The target was the FAD assembly factor SdhE from Alphaproteobacteria, possibly a single domain of it, and the binder was a nanobody. Nothing was tested at the bench: all structures and effects on binding here were predicted by a model.

Target sequence: MDYEQRRKRALWRAGHRGTRELDLLMSQFVRDFLPSDAAAGDADALERMSQIEQLQAVNDPDVQEWLQRPDSIPAELPEPLLSALRSFEYRL

Starting nanobody: DVQLVESGGGLVQPGGSLRLSCAYSGSSFSNYIIDWYRQAPGKERELVAGIGKSFINYADSTNYADSVKGRFTISRDSAKNTVYLQMNSLKPEDTAVYYCNAVNLRVPGSEDYWGQGTQVTVSS

Backbone model:
């Protein structure tokens, strides 16, 4: 799959998790973290995509806690994902 | 090298059940997100359900399309390198070829792996 197809899938997964609250949180985070219309071979966009795919394998209770409590986020997560999660602010 | 083989499809009456299997013949299955897609005649292939395993605590993460939520259950048997899709309360609109897909979480930018598909037909 190319980048745009993978981005659409990532947005689908973000919106189809276990609760409405987590769907909203993850959808906004993924939309902000993954650039749209990335050029072919954009290494930064591809690395961000790989990090989102790893994040989306994490179970709902852990992800929900991380998005709501930045101090609970494991320090072992790679950049730029770690900083983005720690600074994430949900907007209505 | 990864090979995915779907099985468990067939003909079933409305309201019936089937269990699809996606068997994996490569390295550790825990490094992958496994998705089920389906494609009805004349329609685009669509995501139905997905399962991932957290690299932190090994808990499963699942996703379902709204049209199947509450009727289908995706699960993993790591000892058998197999993902299952339990399909209950089947409807004629569930008729499709069902494909499993694997995304490798350890190799960024790698191509997806696809099975060859299994036919599910829900008819009187």
């Amino acid at each position: 799959m190319d980048y745009e197809q993978r981005r659409k899938r990532a947005l689908w997964r973000a919106g189809h998790r276990g609760t409405r609250e987590l769907d909203l949180l993850m959808s906004q985070f993924v939309r902000d973290f993954l650039p749209s219309d990335a050029a072919a071979g954009d290494a930064d966009a591809l690395e961000r995509m790989s990090q989102i795919e790893q994040l989306q394998a994490v179970n709902d209770p852990d992800v929900q806690e991380w998005l709501q409590r930045p101090d609970s986020i494991p320090a072992e997560l790679p950049e730029p994902l770690l900083s983005a999660l720690r600074s994430f602010e949900y907007r209505l | 090298d990864v090979q995915l083989v779907e099985s468990g499809g067939g003909l079933v009456q409305p309201g019936g059940s089937l269990r699809l299997s996606c068997a994996y013949s490569g390295s550790s299955f825990s490094n992958y997100i496994i998705d089920w897609y389906r494609q009805a005649p004349g329609k685009e292939r669509e995501l139905v359900a997905g399962i991932g395993k957290s690299f932190i605590n090994y808990a499963d993460s699942t996703n379902y399309a709204d049209s199947v939520k509450g009727r289908f259950t995706i699960s993993r048997d790591s000892a058998k390198n197999t993902v299952y899709l339990q399909m209950n309360s089947l409807k004629p609109e569930d008729t499709a070829v069902y494909y499993c897909n694997a995304v490798n979480l350890r190799v960024p930018g790698s191509e997806d792996y696809w099975g060859q598909g299994t036919q599910v037909t829900v008819s009187s």

The site was mostly helical, with target R9, W12 and R13 on one side and the stretch from E53 to D62 on the other, bordered by W66 and L77. Residues are numbered sequentially along each chain, without an antibody scheme. Each round edited the best design so far, called the template.

## Round 1: position 107

Changing V to Y at position 107, in CDR3, had a positive predicted effect, and the variant became the template. Neither side chain touched the target steadily, and binder S61 lost its packing on target A57, so the contacts did not explain the gain.

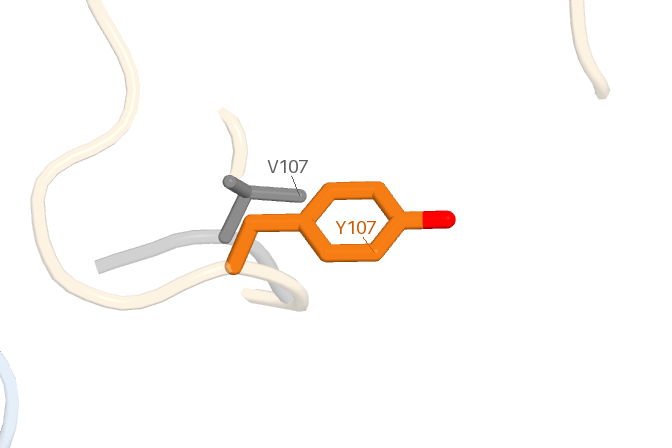
V to Y at position 107 is shown with the old side chain gray and the new one orange; target residues, blue in the close-ups, are too distant to appear. In every panel, a dashed line is a polar contact in that particular model; the text follows the consensus of the predictions, so the two can differ.

## Round 2: positions 52, 55 and 112

The edits were G to R at position 52, F to M at 55 and D to F at 112, and the predicted effect was strongly negative. The model could not place the variant reliably. In the template, G52 grazed target A57, F55 rested on target Q54, V58 and L77, and D112 formed a salt bridge with target R9. Crowding in CDR2 or the lost charge could have been responsible.

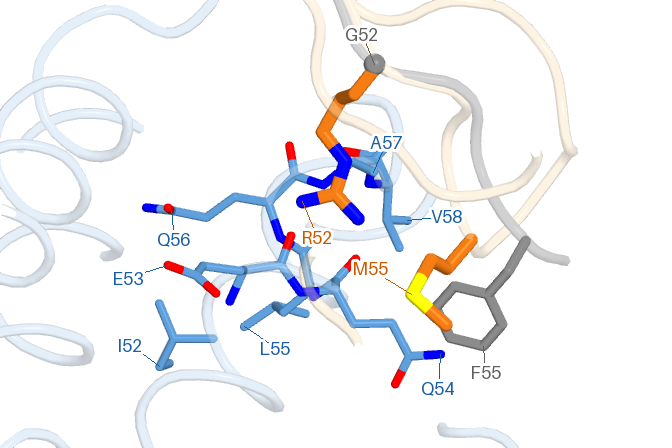
G to R at 52 and F to M at 55 are overlaid on the template's pose near target Q54, A57 and V58.

## Round 3: positions 54, 56 and 103

S to D at position 54, I to M at 56 and V to A at 103 together had a large negative predicted effect. Binder S54 had shared a backbone hydrogen bond with target A57, whereas D54 lay against nonpolar target V58, a poor neighbor for a charge. M56 gave up the packing of I56 on target W66, A103 only brushed target R9, and binder N57 lost its hydrogen bond to target D62.

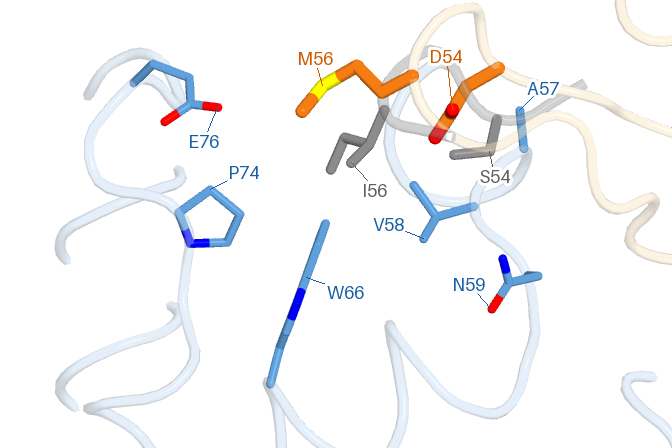
S to D at 54 and I to M at 56 appear with target A57, V58 and W66.

## Round 4: position 33

For I to W at position 33, in CDR1, the predicted effect was negative. W33 covered target R13 and A57 just as I33 had, but binder S54, S61 and N63 lost hydrogen bonds to the backbone of those residues. In this setting, the larger ring may have nudged its neighbors out of register.

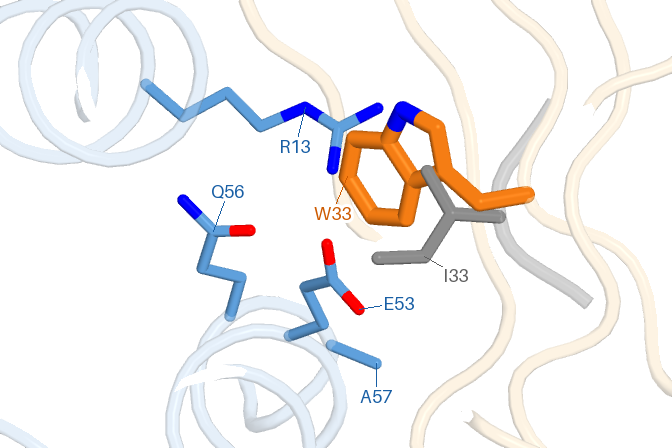
I to W at 33 is drawn beside target R13, E53, Q56 and A57.

## Round 5: positions 55, 105 and 112

This round combined F to Q at position 55, L to F at 105 and D to G at 112, with a sharply negative predicted effect. No dependable binding arrangement emerged. The edits put a polar group where F55 had met target V58 and L77, enlarged the side chain on target E53 and Q54, and removed the acid paired with target R9. Their shares could not be separated.

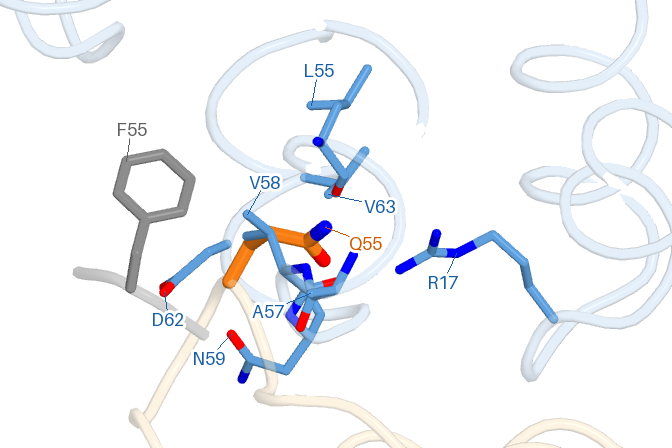
F to Q at 55 is superimposed on the template's pose near target A57, V58 and N59.

## Round 6: positions 33, 52 and 111

With I to E at position 33, G to L at 52 and E to L at 111, the predicted effect was heavily negative. The binder's placement became uncertain. Binder E111 had made no lasting contact, so suspicion fell more on the charge replacing I33 and the bulk replacing G52, both beside target A57.

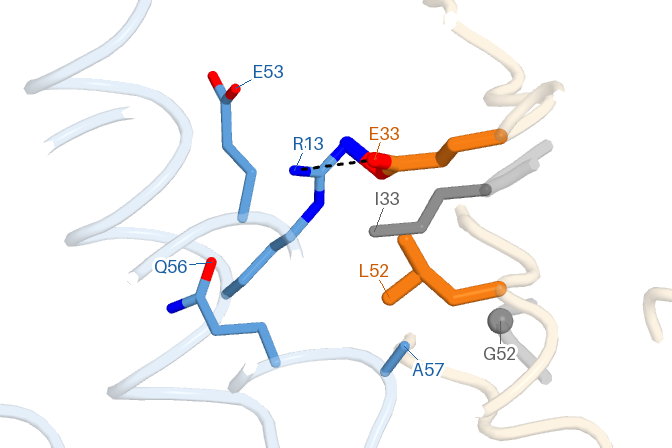
I to E at 33 and G to L at 52 are shown with target R13, Q56 and A57.

## Round 7: positions 55, 59 and 109

A strongly negative predicted effect followed F to R at position 55, A to P at 59 and G to K at 109. The model found no convincing fit. R55 brought charge to the greasy patch F55 had occupied, proline may have strained CDR2 where binder A59 met target N59, and K109 added bulk where glycine had skimmed target R6 and S50.

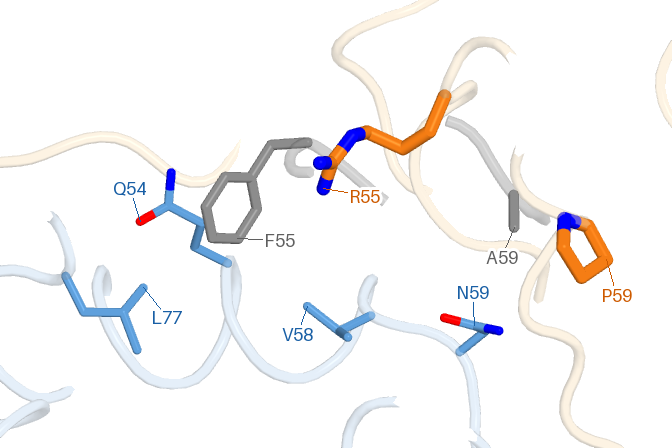
F to R at 55 and A to P at 59 are laid over the template's pose by target V58, N59 and L77.

## Round 8: position 105

The predicted effect of L to I at position 105 was essentially neutral, and the template was kept. Like its isomer, I105 sat against target E53 and Q54, and it also made a backbone hydrogen bond to Q54. Binder N63 gained packing on target R13, without evident benefit.

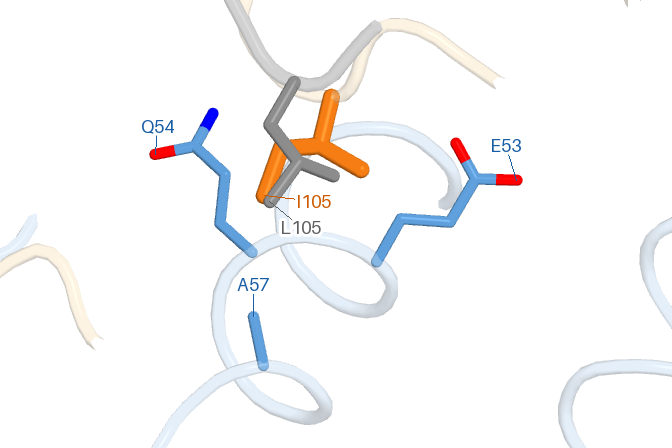
L to I at 105 appears next to target E53, Q54 and A57.

## Round 9: position 52

On its own, G to K at position 52 had a large negative predicted effect. One side chain, added where glycine had lightly touched target A57, was enough to leave the complex unresolved. Arginine and leucine here had accompanied the same result, suggesting a lack of room more than a problem of charge.

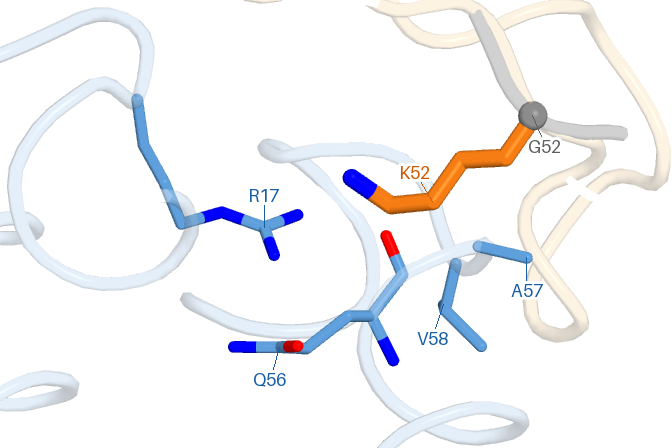
G to K at 52 is overlaid on the template's pose among target R17, Q56, A57 and V58.

## Round 10: position 54

S to D at position 54 was tried alone, and its predicted effect was severely negative. No trustworthy arrangement remained. Aspartate probably fitted badly where serine's backbone had bonded to target A57, since close approach would strip water from its charge. This edit could by itself have accounted for round 3.

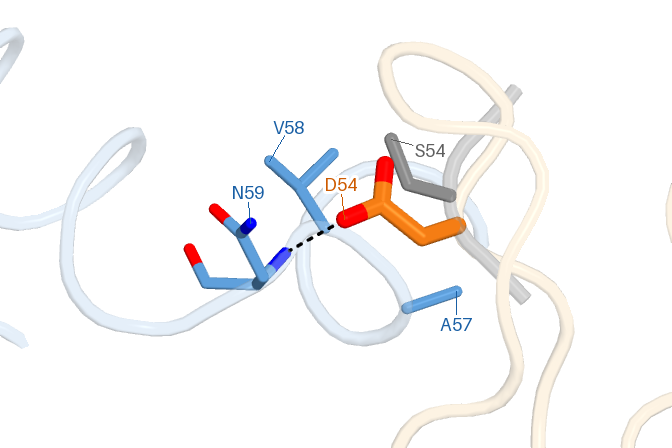
S to D at 54 is shown with target A57, V58 and N59.

## Round 11: positions 35, 55 and 109

The predicted effect was strongly negative for D to F at position 35, F to M at 55 and G to R at 109. The binder could not be positioned with confidence. Losing the salt bridge from binder D35 to target R13 was a plausible cause, though the edits also removed the ring on target V58 and placed a positive charge near target R6.

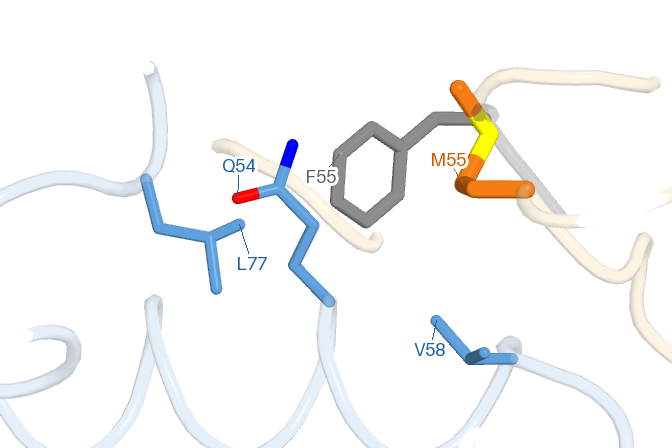
F to M at 55 is superimposed on the template's pose beside target Q54, V58 and L77.

## Round 12: positions 52, 57 and 105

Next came G to N at position 52, N to S at 57 and L to R at 105, whose joint predicted effect was deeply negative. The binding geometry was again unclear. Even a modest side chain at 52 may have been too much, but the edits also shortened the hydrogen-bond partner of target D62 and replaced the leucine on target E53 and Q54.

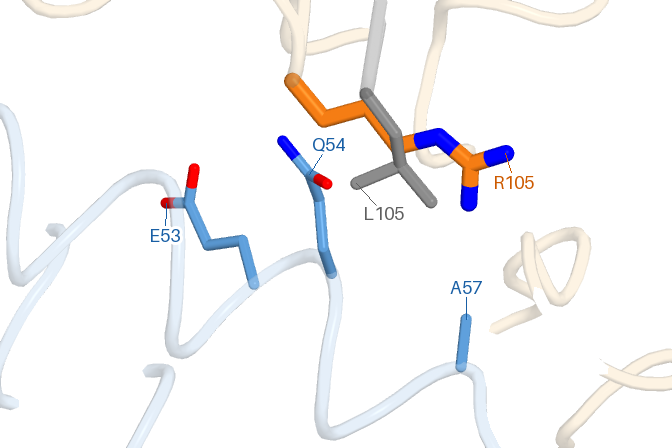
L to R at 105 is drawn with target E53, Q54 and A57.

## Round 13: positions 35, 55 and 57

D to R at position 35, F to Y at 55 and N to S at 57 gave a large negative predicted effect. The binder adopted a different pose. In place of the salt bridge to target R13, R35 paired with target D60 and sat near the like charge of target R17. Y55 moved onto target D62, W66 and P74, while S57 lost the bond to D62. Reversing the charge at 35 may have driven the shift.

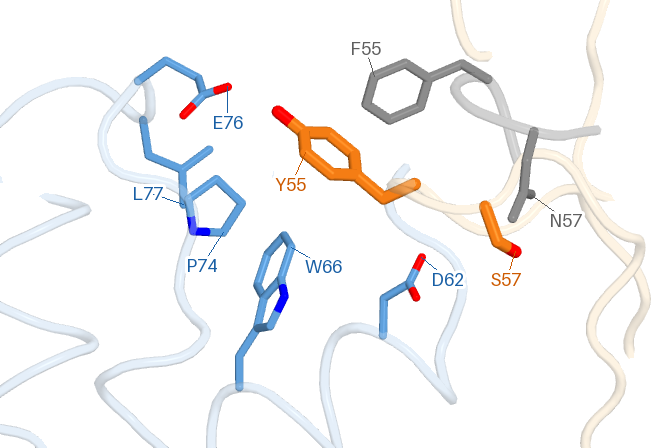
F to Y at 55 and N to S at 57 appear near target D62, W66 and P74, with the old binder laid onto the new pose.

## Round 14: positions 33, 56 and 105

For I to W at position 33, I to F at 56 and L to I at 105, the predicted effect was positive, and all were carried into the template. W33 added target Q56 to its contacts with R13 and A57. F56 shifted from the old contact with target W66 to target L77, which binder F55 released, and I105 made backbone hydrogen bonds to target S50 and Q54.

Singly, W33 had been unfavorable and I105 neutral. That pointed to F56 or to cooperation among the edits, but F56 was never tried alone.

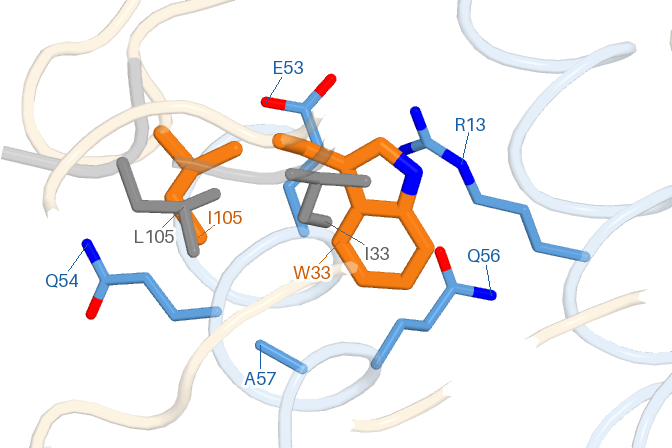
I to W at 33 and L to I at 105 are shown with target R13, E53, Q54, Q56 and A57.

## Round 15: positions 28, 55 and 103

Changing S to T at position 28, F to I at 55 and V to L at 103 produced a positive predicted effect and a new template. Position 28 stayed clear of the target, and I55 retained the contact with target Q54. L103 settled against target E53, where valine had only brushed target R6, R9 and R13.

Binder W33 gained a hydrogen bond to the backbone of target E53, and F56 reached target V58, although CDR3 lost contacts with target L46, E47 and S50. Closer central packing may have outweighed those losses, but no edit was isolated.

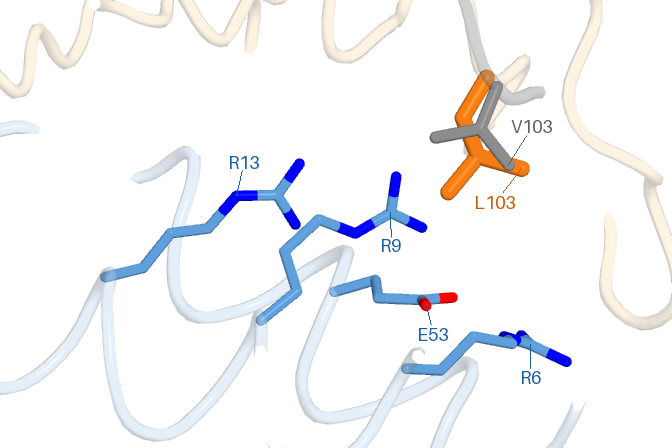
V to L at 103 is drawn among target R6, R9, R13 and E53.

## Round 16: positions 33, 56 and 103

W to L at position 33, F to P at 56 and L to G at 103 had a strongly negative predicted effect. L33 still touched target R13 and A57 but lacked the ring nitrogen that had bonded to target E53. P56 abandoned the pocket F56 had filled between target Q54, V58, W66, L77 and P78, and G103 left E53. Binder I55 moved onto V58 and W66, apparently too little compensation for the lost packing.

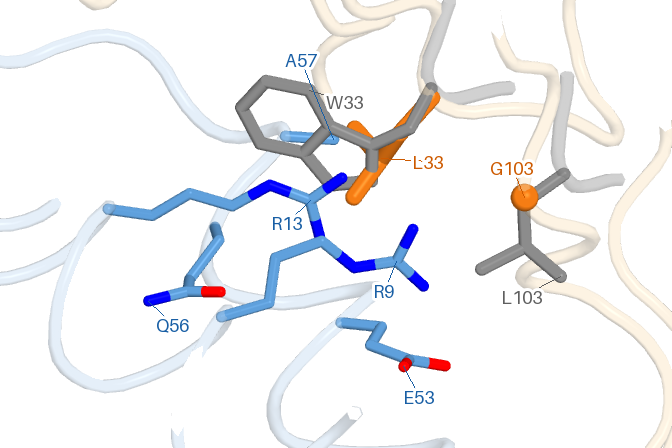
W to L at 33 and L to G at 103 appear with target R13, E53, Q56 and A57.

## What the predictions favored

The best design came from round 15 and carried T28, W33, I55, F56, L103, I105 and Y107. It had a confidently modelled interface and a large positive predicted effect relative to the start.

Final nanobody: DVQLVESGGGLVQPGGSLRLSCAYSGSTFSNYWIDWYRQAPGKERELVAGIGKSIFNYADSTNYADSVKGRFTISRDSAKNTVYLQMNSLKPEDTAVYYCNALNIRYPGSEDYWGQGTQVTVSS

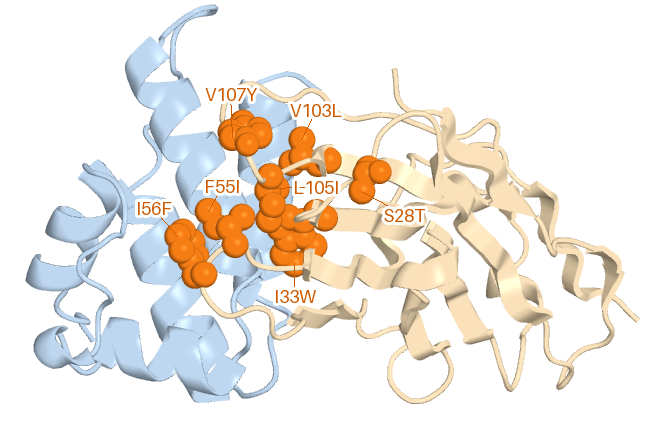
The final complex shows the target in pale blue, the binder in pale orange and the changed side chains as orange spheres.

The predictions favored binder acids at 35 and 112 facing target R9 and R13, with N101 also bonding to R9 and N57 to target N59 and D62. Binder L47 and N63 covered target W12. Aromatic rings at 33 and 56 did well in combination, the first over target R13 and A57 and the second in the pocket by target V58, W66 and L77. Branched aliphatic side chains at 55, 103 and 105 suited target E53 and Q54, while tyrosine at 107 was favored for no visible reason.

The predictions argued most directly against lysine at 52 and aspartate at 54, favoring glycine and serine at this close approach to target A57. Removing the acids or stripping the large side chains also looked unfavorable, though those edits were only seen in groups.